Target, immunity protein 50 of a polymorphic toxin system from Paenibacillus sp. CF384 (possibly a single domain of it): MWVDCLDRNIFIKSLYREVPHLKDIRINGLSIKDEGNRVTLGFDMPYYAEFPPQKWSGLGYRLIFVEVDLFGIKELAIKSSKNTYRGDILIEKDDNHILNVKIEGAVNATIQAECGLIQRVSAY

Starting binder, a nanobody (VHH) numbered sequentially along its chain: QVQLVESGGGLVQVGGSLRLSCVVSGSSSSAILVGWYRQAPGKRREMVADITKDGDPQYAGSVKGRFTISRDNAKKTSYLQMNNVKPEDTGVYYCRLFYSGSYWGQGTQVTVSS

The predicted pose of the binder on its target:
Amino acid sequence: MWVDCLDRNIFIKSLYREVPHLKDIRINGLSIKDEGNRVTLGFDMPYYAEFPPQKWSGLGYRLIFVEVDLFGIKELAIKSSKNTYRGDILIEKDDNHILNVKIEGAVNATIQAECGLIQRVSAY
Amino acid sequence: QVQLVESGGGLVQVGGSLRLSCVVSGSSSSAILVGWYRQAPGKRREMVADITKDGDPQYAGSVKGRFTISRDNAKKTSYLQMNNVKPEDTGVYYCRLFYSGSYWGQGTQVTVSS
């Protein structure tokens, strides 16, 4: 699963029986920070939590936002011909433990990083 | 050049307490996440606890309620307070830092004796 490639994945794994694949999802943003050493990827999960924590009860939440930080960037390519980004996100580790993040859809991206973590998981 | 030095490991009796420290040198104080991992003989290295720059901790289920992670950003130091230790807590404990990449310390041995 894509979450197993990332640190700080315990909370998101508790929200679902099986964390869904990231197909045809809303991509909220891509940010390049720290002189290119960090990339932040924001996206919505394909559906709401199956097992939300009690503190979210009664608040009318319907969506889950996830923010992933990638560190030690080795390659970054982004190509887009339009706005309103939706697409598929694939996250894998290769045999050298390098993270390979691929985005395919209304925006296309290839990102290679040394590591990554789930920075934020929030409902809205 | 980022370097991490763990200390505080040693022998501790079942039910006892031990405090591990990790001092970071060669970087700014802007580490995104600091964590503690452990490896028992013949097992894979596992996450024990981590804590964000803003002080939001996360714990493995096996240590929740017994271990406490904290960090002092001014001293560039993280701490793992281990209470009510069990034989299964025996292993080498590693400090990990997320900054512009991921960095590991050399480890400190914790041995829980009955």

All structures and outcomes here were computed, and none was checked at the bench.

## Trial 1: D50E

For the D50E variant, the predicted binding affinity declined sharply. In the starting design, D50 in the binder's CDR2 lay against R8, a loop residue of the target, and formed a salt bridge with it. With glutamate there, the binder could no longer be placed reliably on the target.

Glutamate keeps the negative charge but carries it one methylene farther out. The site may therefore have needed aspartate's short reach as well as its charge. The starting design remained the template, the running best on which each trial was built.

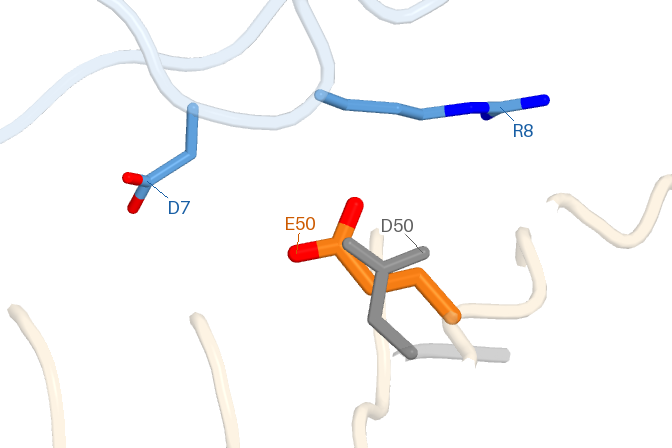
D50E near target D7 and R8, with the old side chain in gray, the new one in orange and the target's residues in blue. These views use one predicted model apiece and draw its polar contacts as dashes; a bond that most other predictions lack is treated as absent in the text.

## Trial 2: D56Y and F98H

Together, D56Y and F98H greatly weakened predicted binding to the target. The binder's D56, in CDR2, had made another salt bridge with target R8, while F98 in CDR3 had rested against target D7, C115 and L117. The variant had no dependable binding pose.

Tyrosine replaced a small acid with a bulky neutral ring, and histidine put a smaller, more polar ring against a partly nonpolar surface. Either could have been costly, and their effects could not be separated. Neither was kept.

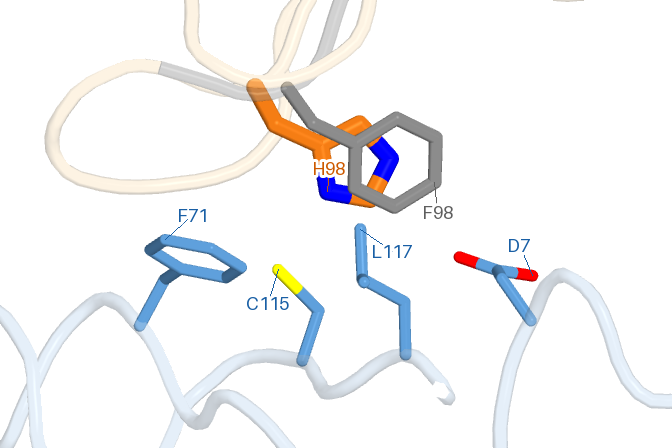
F98H with target D7, F71, C115 and L117.

## Trial 3: L33E and D50Q

Predicted binding to the target after L33E and D50Q: much reduced. L33 in the binder's CDR1 had touched target R8 and L117, and D50 had paired with the charge of R8. Where the double mutant would sit was left uncertain.

Glutamine lengthened residue 50 and removed its charge, while glutamate at 33 would have brought a charge close to the target's hydrophobic L117. An acid at 33 evidently did not stand in for the one at 50, though the loss could not be assigned to either mutation alone. The template was unchanged.

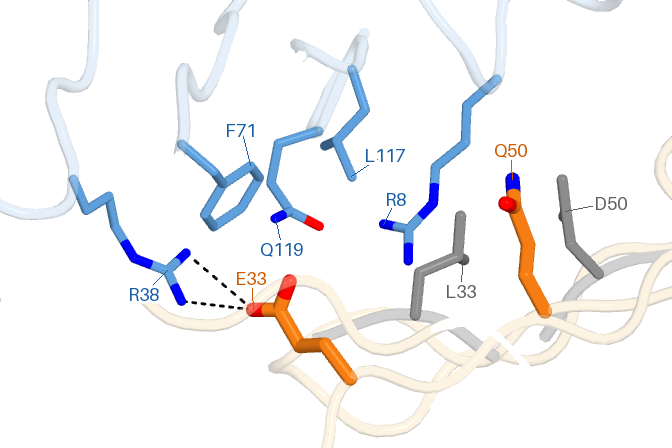
L33E and D50Q with target R8, R38, F71, L117 and Q119.

## Trial 4: L33S and Q58E

Honestly, the L33S and Q58E double mutant looked like an improvement in predicted binding. Serine at 33 gave up most of leucine's contact with target R8 and L117. In the binder's CDR2, E58 kept glutamine's contacts with target R8 and I10 and added hydrogen bonds to the backbone of N9, I10 and F11.

Target I10 and F11 lie at the start of a helix, where exposed backbone NH groups suit a negatively charged acceptor. That made E58 a plausible source of the gain, although it was not tested apart from S33. Both mutations entered the template.

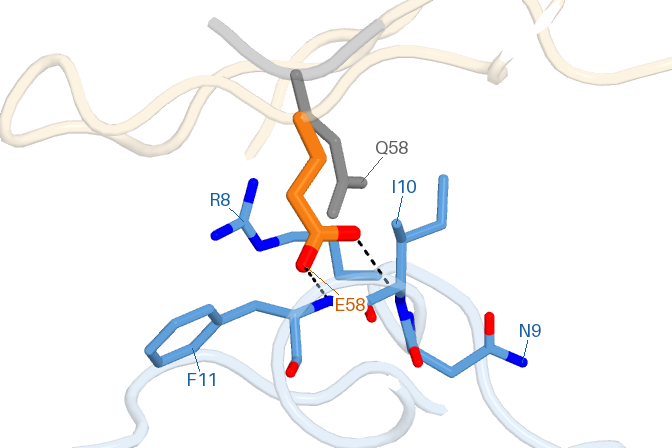
Q58E with target R8, N9, I10 and F11.

## Trial 5: F98Y

For the F98Y variant, the computed affinity held about steady. The binder's tyrosine covered the same target residues as phenylalanine, D7, F71, C115 and L117, and added a hydrogen bond to D7. Binder S33 and K53 also picked up hydrogen bonds to target Q119.

Meanwhile, the binder's framework residue Y37 lost its own hydrogen bond to D7, binder I32 lost contact with target R38, and binder M47 with target I10. The gains and losses may simply have cancelled. The template kept F98.

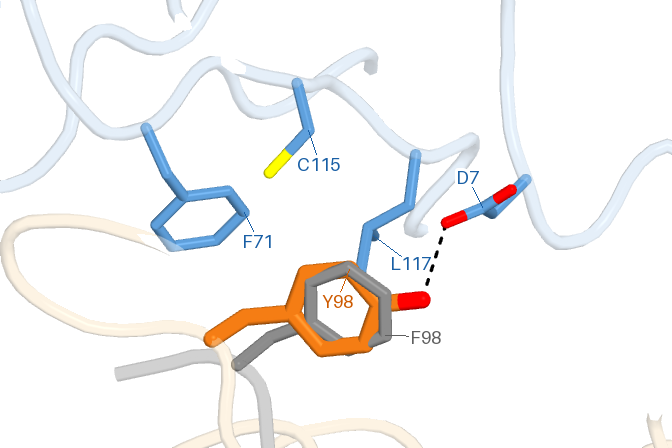
F98Y with target D7, F71, C115 and L117.

## Trial 6: S100R

S100R strengthened predicted binding to the target. S100 in the binder's CDR3 had touched target N37 and made a backbone-to-backbone hydrogen bond with target G72. Arginine preserved both, and it also reached the target's D34 and E35 and formed salt bridges with them.

These neighboring loop acids were beyond the reach of serine. A long, positively charged side chain probably helped by engaging them while leaving the backbone pairing intact. R100 was carried forward.

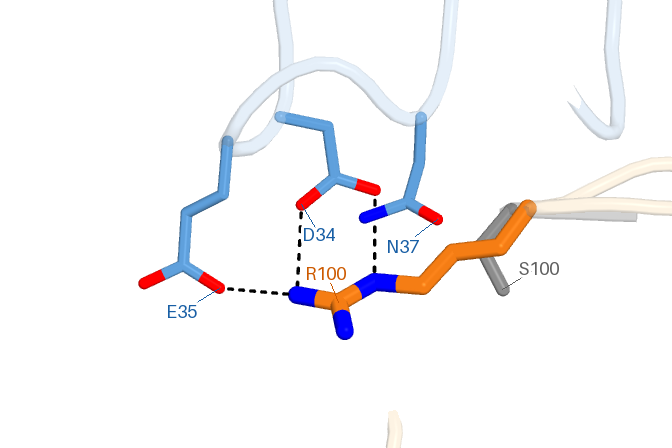
S100R with target D34, E35 and N37.

## Trial 7: G101R

Modelled binding to the target after G101R: improved. Glycine at this CDR3 position of the binder had only grazed target F71, G72 and E114. Arginine lay along E114, on a target strand, and formed a salt bridge with it.

As in the previous trial, the likely benefit came from giving a nearby target acid a positive partner. The loop appeared to tolerate losing glycine's flexibility, and R101 joined the template.

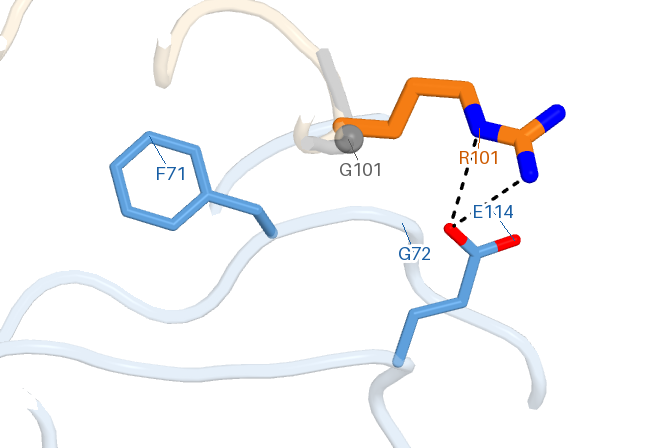
G101R with target F71, G72 and E114.

## Trial 8: I51V, D56S, F98Y and Y99W

The mutant combining I51V, D56S, F98Y and Y99W looked like a step forward in predicted affinity. In the binder's CDR2, V51 stayed as marginal to target R8 as isoleucine had been. S56 gave up the salt bridge to R8 but kept a backbone hydrogen bond to it, and binder D50 gained one. In CDR3, Y98 again hydrogen-bonded to target D7 as binder Y37 lost that bond. W99, like the tyrosine before it, only skimmed target D34, R38 and F71.

F98Y alone had made little difference on an earlier template, and the contacts did not single out a cause for this gain. They did suggest that the acid at 56 was dispensable in this setting. All four mutations were kept.

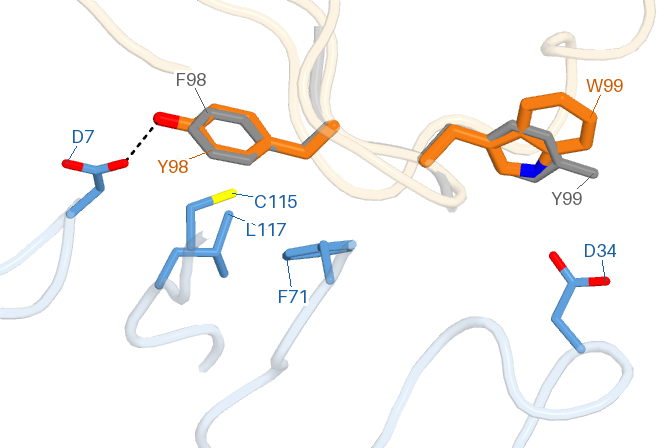
F98Y and Y99W with target D7, D34, F71, C115 and L117.

## Trial 9: E58R

For the E58R variant, the predicted affinity fell steeply. The binder's E58 had rested against target R8 and I10 and hydrogen-bonded to the backbone of I10 and F11. Arginine retained only a faint contact with I10. Binder V51 gained a backbone hydrogen bond to R8, but D50 lost its own, T52 came away from R8, and M47 from I10.

Arginine cannot accept hydrogen bonds from backbone NH groups as a carboxylate does, and its charge would be poorly placed beside R8 and the start of a helix. This supported the reading of E58 as an anchor, and it stayed in the template.

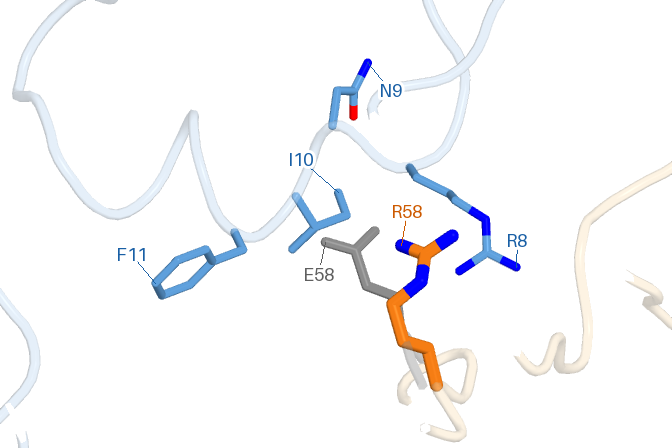
E58R with target R8, N9, I10 and F11.

## Trial 10: D50A

D50A weakened the computed binding to the target. Alanine kept the binder's contact and backbone hydrogen bond with target R8, but the salt bridge was gone. Farther away, binder R100 lost its salt bridge to target D34, and binder S33 gained a hydrogen bond to target Q119.

The loss was milder than with D50E, although the templates differed. One reading was that a small neutral residue still fitted and mainly forfeited the charge pairing, whereas longer ones disturbed the fit. D50 was retained.

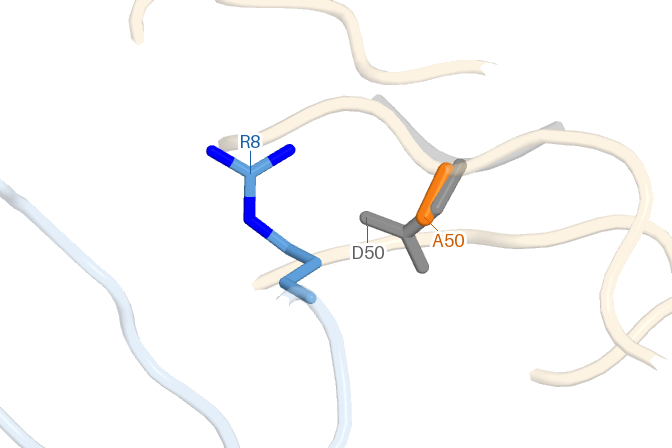
D50A with target R8.

## Trial 11: S33R

Expected binding to the target after S33R: sharply reduced. The binder's S33 had made only glancing contact with target R8 and L117, yet the arginine variant yielded no trustworthy complex.

A long cation here may have crowded the interface and been repelled by R8. Leucine and serine had both been accommodated, while the variants with a charged residue at 33 had both fared poorly, though the glutamate had come with another mutation. The template kept S33.

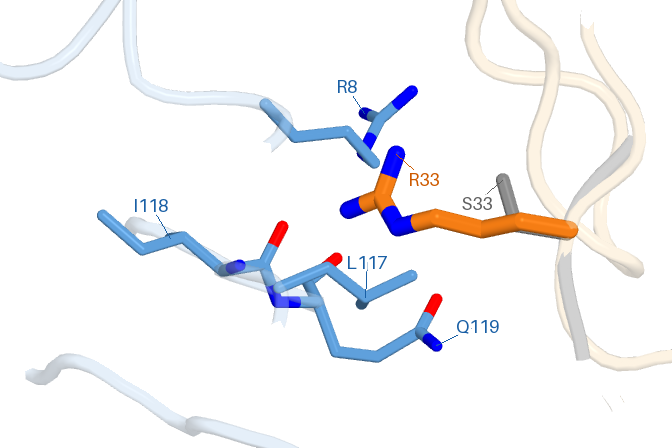
S33R, with the variant laid onto the earlier design's pose, beside target R8, L117, I118 and Q119.

## Trial 12: V51F, P57A, E58N and R101Y

Honestly, the mutant carrying V51F, P57A, E58N and R101Y looked like a long step backward in predicted binding. Binder V51 and P57 had been at the fringe of target R8. E58 had held the backbone of the target helix, and R101 had paired with target E114. No convincing pose emerged for the variant.

Losing both charged side chains was a plausible cause, but the bulkier residue at 51 or the removal of proline could also have reshaped CDR2. None of the four was adopted.

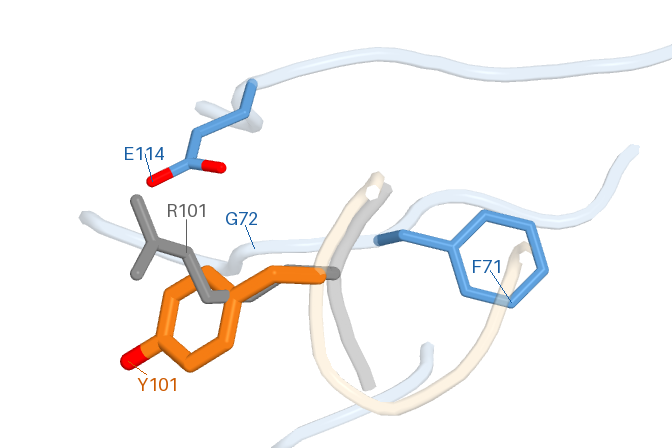
R101Y with target F71, G72 and E114.

## Trial 13: E58A, Y59L, R100F and R101A

For the variant with E58A, Y59L, R100F and R101A, the modelled affinity dropped a long way. The binder lost the carboxylate that bonded to the backbone of target I10 and F11, along with the arginines that paired with target D34, E35 and E114. Its Y59 had only brushed I10. The variant's position on the target could not be resolved.

Nonpolar side chains could replace none of these polar interactions, which probably explained the decline, though no single mutation could be blamed. The template stood.

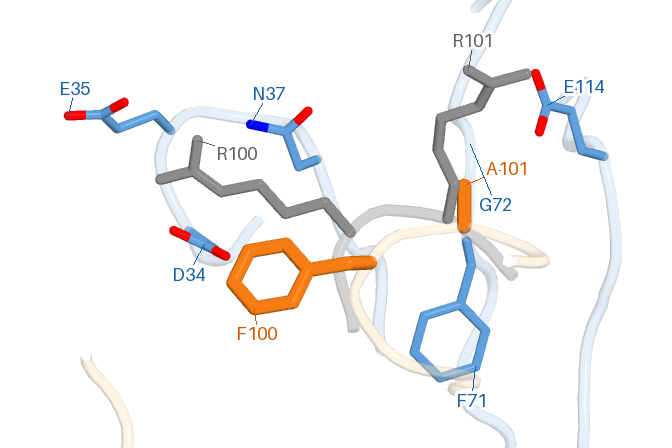
R100F and R101A, with the variant laid onto the earlier design's pose, beside target D34, E35, N37, F71, G72 and E114.

## Trial 14: S56T

S56T left predicted binding to the target essentially unchanged. Threonine made the same backbone hydrogen bond to target R8 as the binder's serine had. Because that bond came from the main chain, an added methyl group presumably mattered little. S56 stayed in the template.

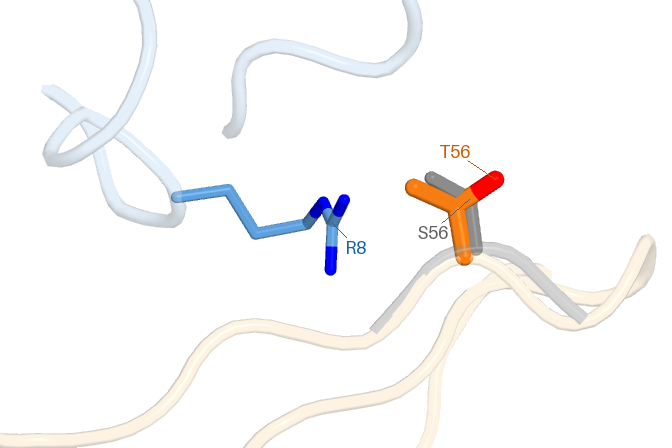
S56T with target R8.

## Trial 15: S102V

Computed binding to the target after S102V: greatly reduced. S102 in the binder's CDR3 had been scarcely in contact with target C115, and valine settled against it more closely. Elsewhere, binder D50 lost its backbone hydrogen bond to target R8.

These modest changes did not explain so large a decline. A β-branched residue may have altered the shape of CDR3, but that was conjecture. The mutation was not kept.

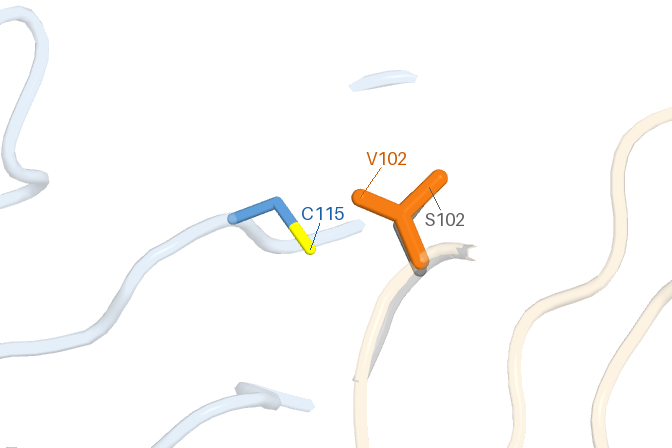
S102V with target C115.

## Trial 16: Y59R

The Y59R mutant looked like a wash in predicted affinity. At this CDR2 position of the binder, tyrosine and arginine alike only brushed target I10. The side chain seemed to lie outside the working interface, which would explain why a positive charge was tolerated here but not next door at 58. The template kept Y59.

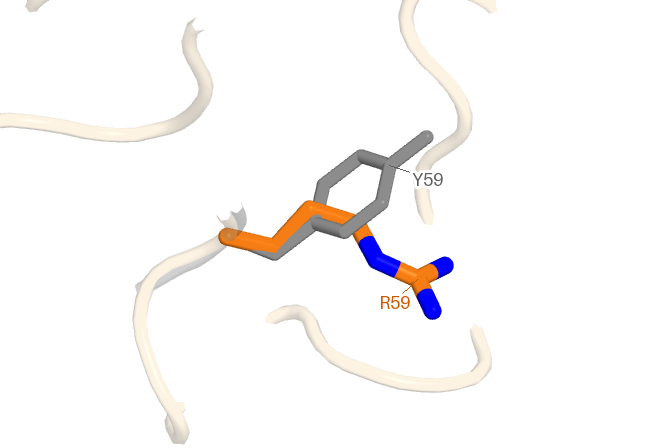
Y59R, with no target residue close enough to be drawn.

## Final design

The best design was the one from trial 8, carrying L33S, I51V, D56S, Q58E, F98Y, Y99W, S100R and G101R. It was predicted to bind far better than the starting nanobody, and its interface was modelled with confidence.

Final sequence: QVQLVESGGGLVQVGGSLRLSCVVSGSSSSAISVGWYRQAPGKRREMVADVTKDGSPEYAGSVKGRFTISRDNAKKTSYLQMNNVKPEDTGVYYCRLYWRRSYWGQGTQVTVSS

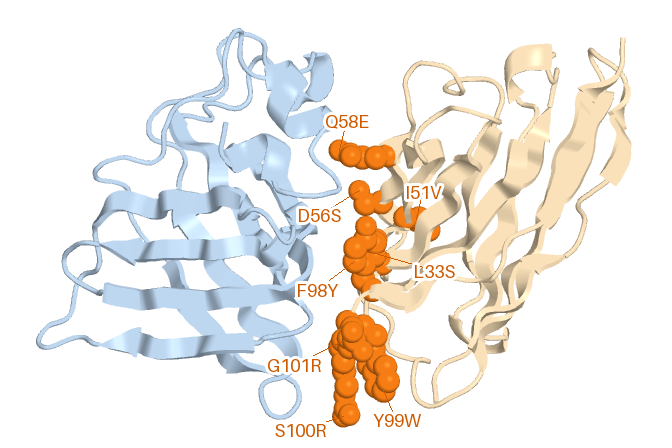
The whole final complex, with the target in pale blue, the binder in pale orange and the side chains that differ from the start as orange spheres.

## What the target wants

The predictions favored acids in CDR2 and bases in CDR3. Around target R8, they favored a short aspartate at binder position 50 for the salt bridge and a glutamate at 58 to accept hydrogen bonds from the backbone of target I10 and F11. Serine or threonine sufficed at 56. In CDR3, they favored arginine at 100 for target D34 and E35, with its backbone paired to G72, and arginine at 101 for target E114.

Phenylalanine or tyrosine at binder position 98 suited the target surface formed by D7, F71, C115 and L117. The final interface also included binder R96 paired with target D7, I32 against target R38 and F71, M47 against target I10, and T52 against target R8 and Q119, although these binder positions were never varied.

The predictions disfavored lengthening or neutralizing the binder's D50, reversing the charge at 58, placing arginine at 33 or valine at 102, and combinations that stripped the charges from 58 and the CDR3 arginines. Position 59 had room for variation, but light contact alone did not make a position safe to change.